# A nanobody against VapC, substitution by substitution

We begin with a nanobody of 116 residues that rests all three of its CDR loops on a mostly helical face of the bacterial ribonuclease VapC. Every structure and binding outcome we discuss is computed by a model, and none is measured.

Target sequence: MYTLDTNAIIYFLKGEESAVDVIRPILSQDAPVYVSTITELELFSYSSLTEEDEEKIEVALSMVRIEPLTSHIARIAGDLRRLYSRLATPDSAIAATALFTRSTLITRNTRDFRRIDELSVMPI

Starting nanobody: EVQLVESGGGLVQPGRSLTLSCAASGFTIFNVTMGWYRQAPGKQRELVAAIGLRSTKYADSVKGRFTISRDNAKNSIYLQMNSLRPEDTALYYCAAKLFLEEGPYWGQGTQVTVSS

This is the structural model for those sequences.
């Protein structure tokens, strides 16, 4: 099981080789792939989005399980922020989603996430 | 650096076939929207065919005669052009539209001339 952070999806959609090489096989397998609703918020927040870009996001999201930031996951994220200094709110929500789903987090930003106890991290 | 290199153009007789190729570098084409455009002398550049991850689109004038395809292993797209007509004569361009980027990247074009 895997969780994609926001930058992993962005690099995948841009065709960046290392992101495509990691993510494409994962999406082809039966194992669940999760994306937080915080990532959904961030993806749709770009001021430069065109209608075509929105369609690309929608196709990518159709290939994954969107995991809502529930009260339970939000409290896990809050605990992470207390334990790990300078952990940004979006990152804490994404890490909490990976912990809750018992999934491996796929990210470019491995340094900030690898300090988190019990979190499995896979770089792109 | 993003680069698109077309090849396969030439002079052919009406009714014959031709395959155009476009090799991409600087990005992986797997989930990138790509397409073929053409420009005849004195005319505006027009869409011929486009290919995305799960969709294809064709101009009405070429539907049923032309086929766009993708080969991820060669990082290339192709345009199979069957039943060529004199009005298909044009400079054919490959284009790639990358996520969150405004304008497409263009190749230099390859000439197709259909003449008896």
């Amino acid at each position: 099981m895997y969780t994609l952070d926001t930058n992993a999806i962005i690099y995948f959609l841009k065709g960046e080789e290392s992101a495509v090489d990691v993510i494409r096989p994962i999406l082809s397998q039966d194992a669940p792939v999760y994306v937080s609703t915080i990532t959904e918020l961030e993806l749709f927040s770009y001021s430069s989005l065109t209608e075509e870009d929105e369609e690309k996001i929608e196709v990518a999201l159709s290939m994954v399980r969107i995991e809502p930031l529930t009260s339970h996951i939000a409290r896990i994220a809050g605990d992470l922020r207390r334990l790990y200094s300078r952990l940004a709110t979006p990152d804490s929500a994404i890490a909490a989603t990976a912990l809750f789903t018992r999934s491996t987090l796929i990210t470019r930003n491995t340094r900030d996430f690898r300090r988190i106890d019990e979190l499995s991290v896979m770089p792109i | 650096e993003v680069q698109l290199v077309e090849s396969g153009g030439g002079l052919v007789q009406p009714g014959r076939s031709l395959t155009l190729s476009c090799a991409a570098s600087g990005f992986t084409i797997f989930n990138v929207t790509m397409g073929w455009y053409r420009q005849a002398p004195g005319k505006q550049r027009e869409l011929v065919a486009a290919i995305g991850l799960r969709s294809t689109k064709y101009a009405d004038s070429v539907k049923g005669r032309f086929t766009i395809s993708r080969d991820n292993a060669k990082n290339s797209i192709y345009l199979q052009m069957n039943s060529l007509r004199p009005e298909d004569t044009a400079l054919y361009y490959c284009a790639a539209k990358l996520f969150l980027e405004e304008g497409p990247y263009w190749g230099q074009g390859t000439q197709v001339t259909v003449s008896s």

Numbering runs sequentially along each chain, with no antibody scheme. In CDR1, Thr28, Phe30 and Asn31 lie along the target's stretch from Phe12 to Arg24, while Thr33 hydrogen-bonds to target Glu52. In CDR2, Leu53 and Arg54 lean on target Met63. CDR3 sets Phe99 among target Leu13, Lys14, Asp53, Lys56 and Ile57, supported by binder Lys97 and Leu100.

Each variant is made from, and compared with, the best design so far, which we call the incumbent.

## 1. Leu100Ser

Leu100Ser, in CDR3, sharply reduces predicted binding. The leucine rests against target Tyr46, and its backbone hydrogen-bonds to target Asp53. With serine, the complex cannot be placed reliably, so the new contacts are unknown. A small polar side chain is probably a poor partner for that aromatic ring.

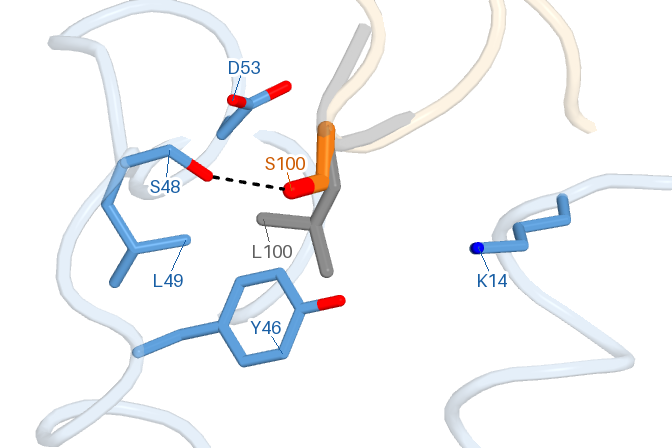
Leu100Ser, with the old side chain in gray, the new one in orange, and target residues including Tyr46 and Asp53 in blue. Throughout, dashed lines are the polar contacts of just the one model drawn; the discussion ignores those that don't recur across predictions.

## 2. Thr28Met

With Thr28Met, in CDR1, predicted binding is essentially unchanged. Both residues touch target Val20 and make a main-chain hydrogen bond with target Gly15. Methionine also reaches target Glu17, to no evident benefit, so threonine stays.

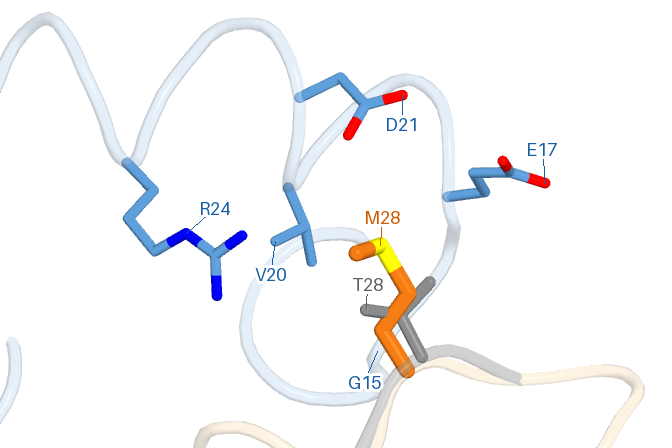
Thr28Met beside target Gly15, Glu17 and Val20.

## 3. Lys97Tyr

Lys97Tyr, in CDR3, is predicted to diminish binding. The backbone hydrogen bond to target Lys56 survives, but contact with target Glu52 goes. Elsewhere, binder Leu53 gains target Val59 and binder Phe30 loses target Val20. A flexible, positive side chain may suit the nearby glutamate better than a ring does.

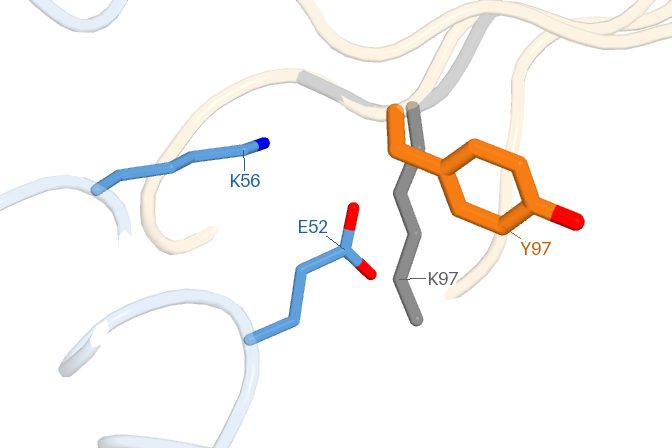
Lys97Tyr with target Glu52 and Lys56.

## 4. Phe30Tyr/Asn31Leu

The CDR1 pair Phe30Tyr/Asn31Leu improves predicted binding and becomes the incumbent. Tyrosine keeps target Phe12 and Arg24 but lets go of Val20. Leucine stays against target Phe12, giving up asparagine's hydrogen bond to its backbone. Binder Leu53 and Leu100 also gain packing against target Lys56 and Asp53, respectively. Nonpolar contact may be worth more here than the lost bond, but we cannot credit either substitution alone.

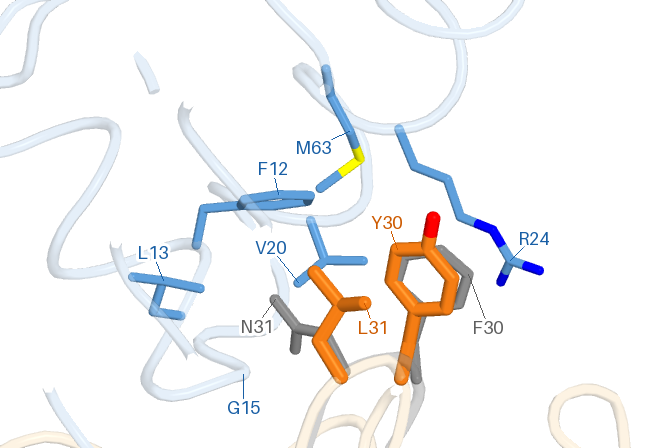
Phe30Tyr/Asn31Leu near target Phe12, Leu13, Val20 and Arg24.

## 5. Gly26His

Gly26His, in CDR1, is predicted to boost binding, and we carry it forward. Histidine, like glycine, only grazes target Glu17, so the contacts do not explain the gain. Replacing a flexible glycine might steady the loop.

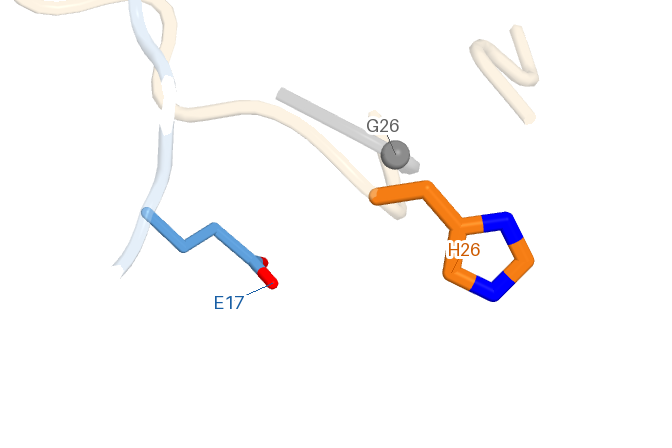
Gly26His beside target Glu17.

## 6. Leu53Val

With Leu53Val, in CDR2, predicted binding is improved, and valine joins the incumbent. It keeps leucine's current partners, target Lys56 and Val59, and adds Glu55. Next door, binder Arg54 gains a salt bridge to target Glu58, although binder Leu100 loses its packing against target Asp53. The shorter side chain plausibly lets CDR2 settle better against this helix.

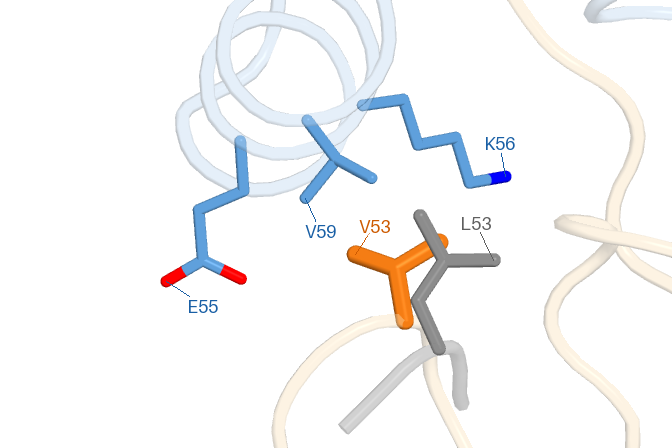
Leu53Val with target Glu55, Lys56 and Val59.

## 7. Arg54Lys

Arg54Lys leaves predicted binding about the same, so arginine remains in CDR2. Lysine preserves the salt bridge to target Glu58 and the contact with Val59, and also touches Glu55. Either positive side chain seems to serve on this acidic stretch.

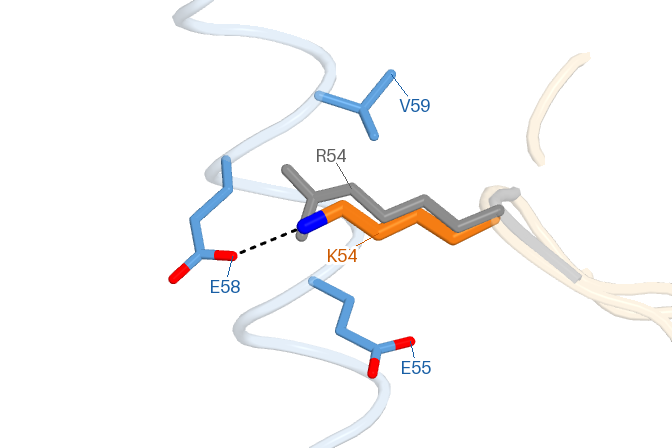
Arg54Lys with target Glu55, Glu58 and Val59.

## 8. Thr28Ser

Predicted binding holds roughly level with Thr28Ser, and the incumbent stands. Serine retains the main-chain bond to target Gly15 and the contact with Val20, adding some packing against Gly15. Three different side chains now perform alike here, which suggests that the backbone does the work.

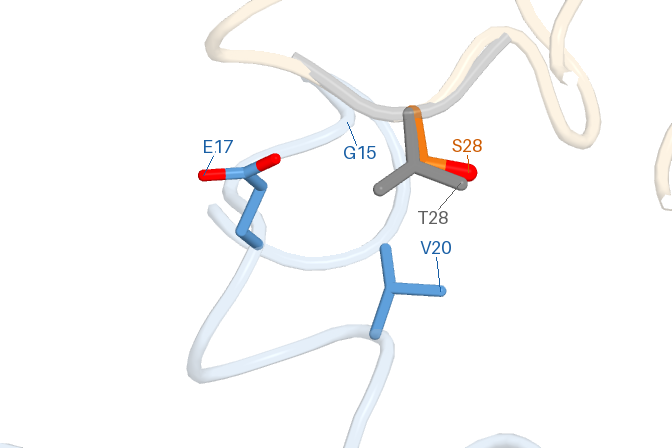
Thr28Ser near target Gly15, Glu17 and Val20.

## 9. Thr33Ser

Thr33Ser, in CDR1, makes no appreciable difference to predicted binding and is not kept. In the incumbent, threonine hydrogen-bonds to target Glu52 and Lys56. Serine makes both bonds but loses the packing against Glu52, so the hydroxyl appears to matter more than the methyl group.

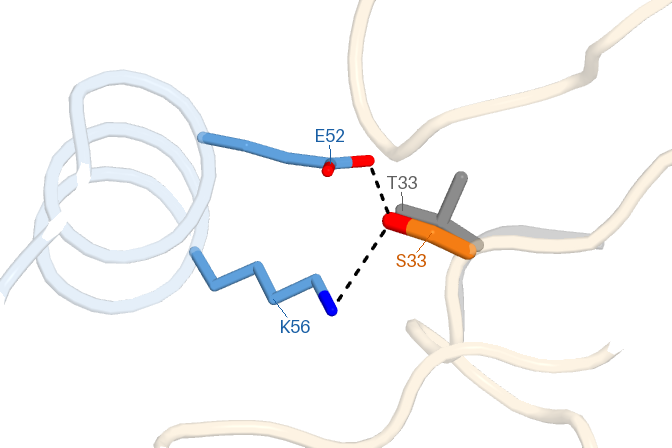
Thr33Ser with target Glu52 and Lys56.

## 10. Leu31Asp

Leu31Asp is predicted to diminish binding greatly. Leucine lies against target Phe12 and Leu13, whereas aspartate yields no trustworthy arrangement of the complex. The likely problem is the cost of stripping water from a charge to set it on a hydrophobic patch.

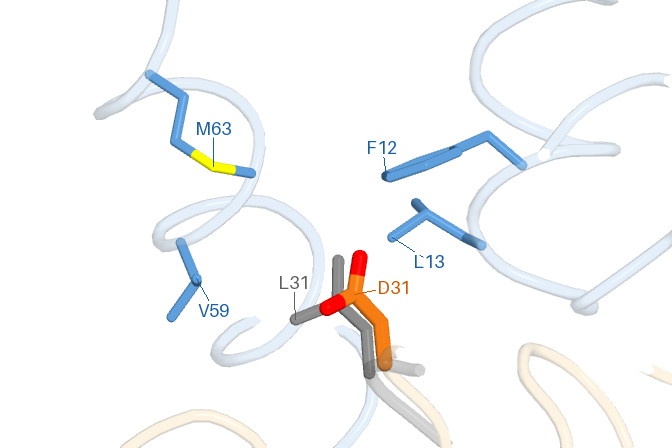
Leu31Asp with target Phe12, Leu13, Val59 and Met63.

## 11. Arg54Pro/Leu100Trp

Under Arg54Pro/Leu100Trp, predicted binding falls steeply. Proline forfeits the salt bridge to target Glu58 and scarcely reaches Val59. Tryptophan spreads across target Ile10, Leu43, Tyr46 and Asp53, and its backbone bond moves from Asp53 to Tyr46. Meanwhile, binder Val53 loses target Glu55 and Lys56, and binder Leu31 trades target Leu13 for Met63. The broader CDR3 contact thus comes with a looser CDR2, though we cannot divide the blame between the substitutions.

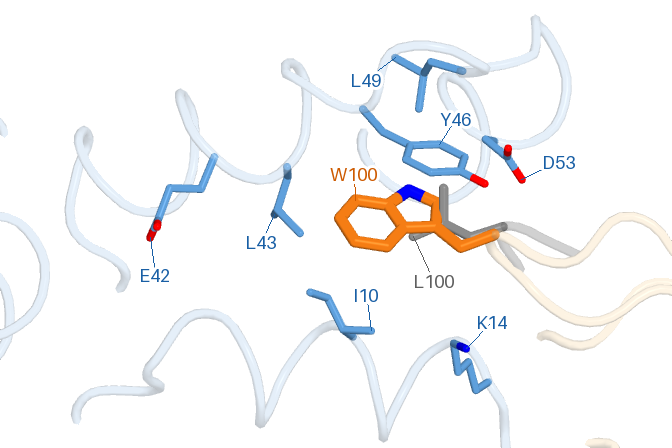
Leu100Trp among target Ile10, Leu43, Tyr46 and Asp53.

## 12. Leu31Thr

Leu31Thr strongly reduces predicted binding. Threonine still touches target Phe12 and Leu13 and even hydrogen-bonds to their backbones, while binder Tyr30 gains target Val20. But CDR2 loses its contact with target Glu55 and its salt bridge to Glu58. Taken with aspartate, this suggests that position 31 needs nonpolar bulk, which extra hydrogen bonds do not replace.

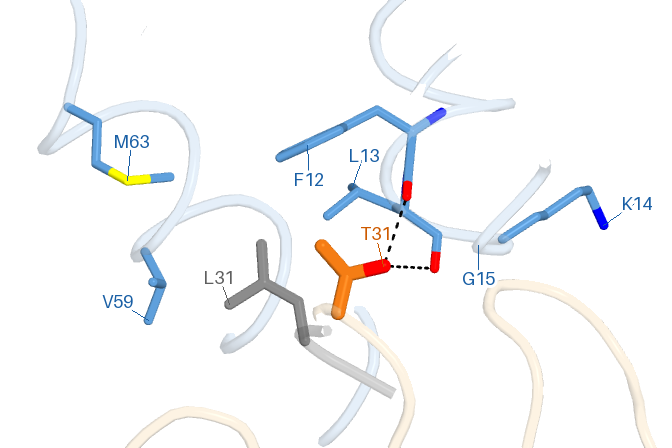
Leu31Thr near target Phe12, Leu13 and Met63.

## 13. Leu98Glu

With Leu98Glu, in CDR3, predicted binding is reduced. Leucine only brushes target Lys14 and Lys56, whereas glutamate lies against Lys14 and forms a salt bridge. The contacts alone do not account for the decline. Perhaps the bridge fails to repay the cost of another acid near binder Glu101 and Glu102.

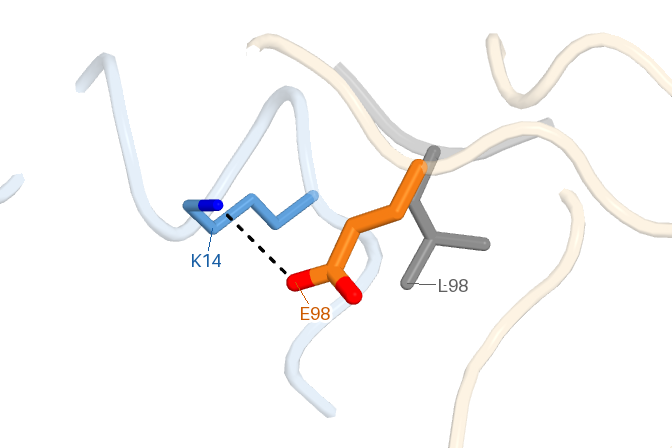
Leu98Glu beside target Lys14.

## 14. Leu100Ile

Leu100Ile lowers predicted binding. The contact with target Tyr46 and the backbone bond to Asp53 both persist. Further along the loop, the salt bridge to target Lys14 passes from binder Glu101 to Glu102, and Glu101 meets target Ser48. Branching closer to the backbone may nudge CDR3 into a less favorable shape.

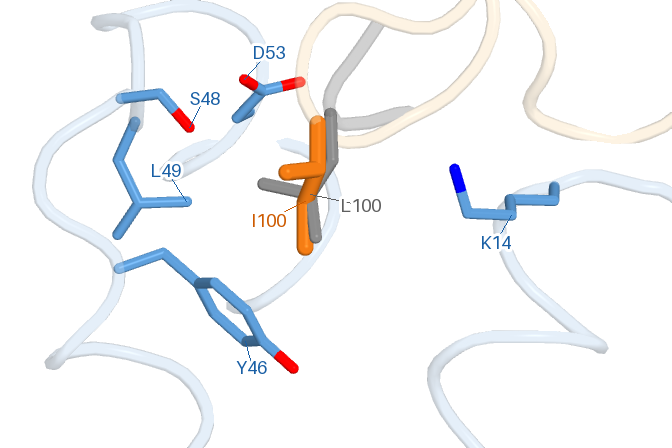
Leu100Ile with target Lys14, Tyr46, Ser48 and Asp53.

## 15. Val32Thr/Thr33Asn

Val32Thr/Thr33Asn, in CDR1, is predicted to diminish binding. Position 32 shifts its faint contact from target Leu13, Lys14 and Gly15 to Lys56. Asparagine still touches target Glu52, but the hydrogen bonds to Glu52 and Lys56 disappear, and binder Leu31 loses target Leu13. Those missing bonds are a plausible cause, although neither substitution is tested alone.

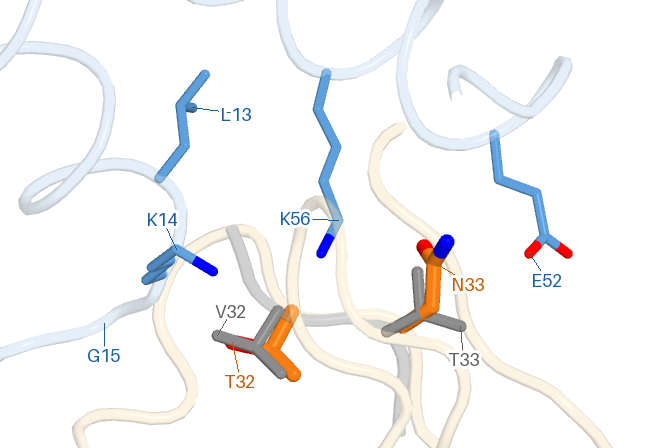
Val32Thr/Thr33Asn with target Leu13, Lys14, Gly15, Glu52 and Lys56.

## 16. Phe99Tyr

Predicted binding is reduced by Phe99Tyr, in CDR3. The ring keeps target Ile10, Leu13, Lys14, Asp53 and Ile57, and the backbone still bonds to Lys14. Contact with target Lys56 is lost, however, and binder Leu31 slips off target Leu13. The added hydroxyl probably fits poorly in this partly hydrophobic pocket.

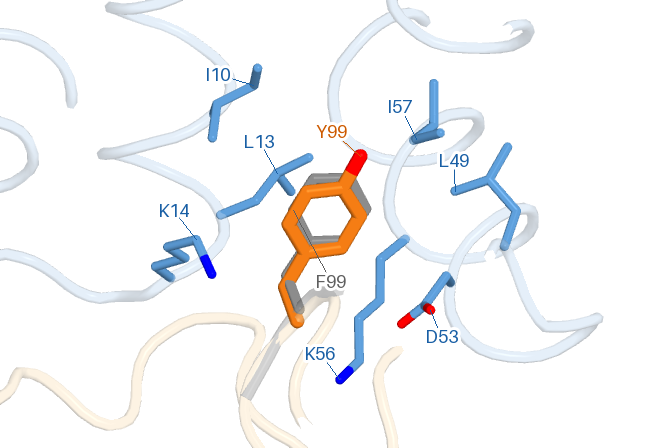
Phe99Tyr among target Ile10, Leu13, Lys14, Asp53, Lys56 and Ile57.

## 17. Val32Leu

Val32Leu brings a large drop in predicted binding. Both side chains merely skim the target, yet binder Leu31 loses target Leu13, binder Thr33 loses its bond to target Lys56, and binder Val53 loses target Glu55. Binder Leu100 does regain packing against target Asp53. We can infer that valine helps position its neighbors, and that a larger residue displaces them.

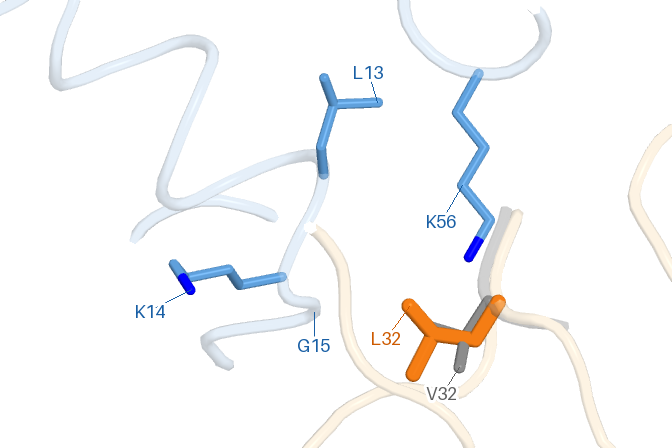
Val32Leu near target Leu13, Lys14, Gly15 and Lys56.

## What this target wants

The best design overall is variant 6, carrying Gly26His/Phe30Tyr/Asn31Leu/Leu53Val. Its predicted binding is greatly improved over the start, and its interface is modelled with confidence.

Final nanobody: EVQLVESGGGLVQPGRSLTLSCAASHFTIYLVTMGWYRQAPGKQRELVAAIGVRSTKYADSVKGRFTISRDNAKNSIYLQMNSLRPEDTALYYCAAKLFLEEGPYWGQGTQVTVSS

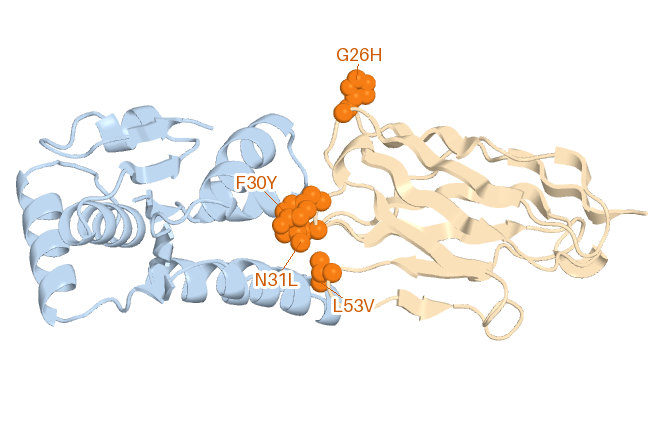
The final complex, with the target in pale blue, the binder in pale orange, and side chains that differ from the start as orange spheres.

The predictions favor a closely fitted hydrophobic center on the binder: phenylalanine at 99 between target Leu13 and Ile57, leucine at 100 against target Tyr46, and leucine at 31 on target Phe12 and Leu13, with an aromatic neighbor at 30. They prefer compact valine to leucine at both 32 and 53, and histidine to glycine at 26.

Around that center, they favor a small hydroxyl side chain at 33 for target Glu52 and Lys56, a positive charge at 54 for target Glu58, and lysine over tyrosine at 97. Binder Glu101 pairs with target Lys14, while position 28 bonds through its backbone and accepts several side chains.

They argue against small polar residues at 31 or 100, an acid at 98, and even modest changes of shape at 32, 99 or 100. Above all, they suggest judging a substitution across the whole interface, because a new contact in one loop can come with losses in another.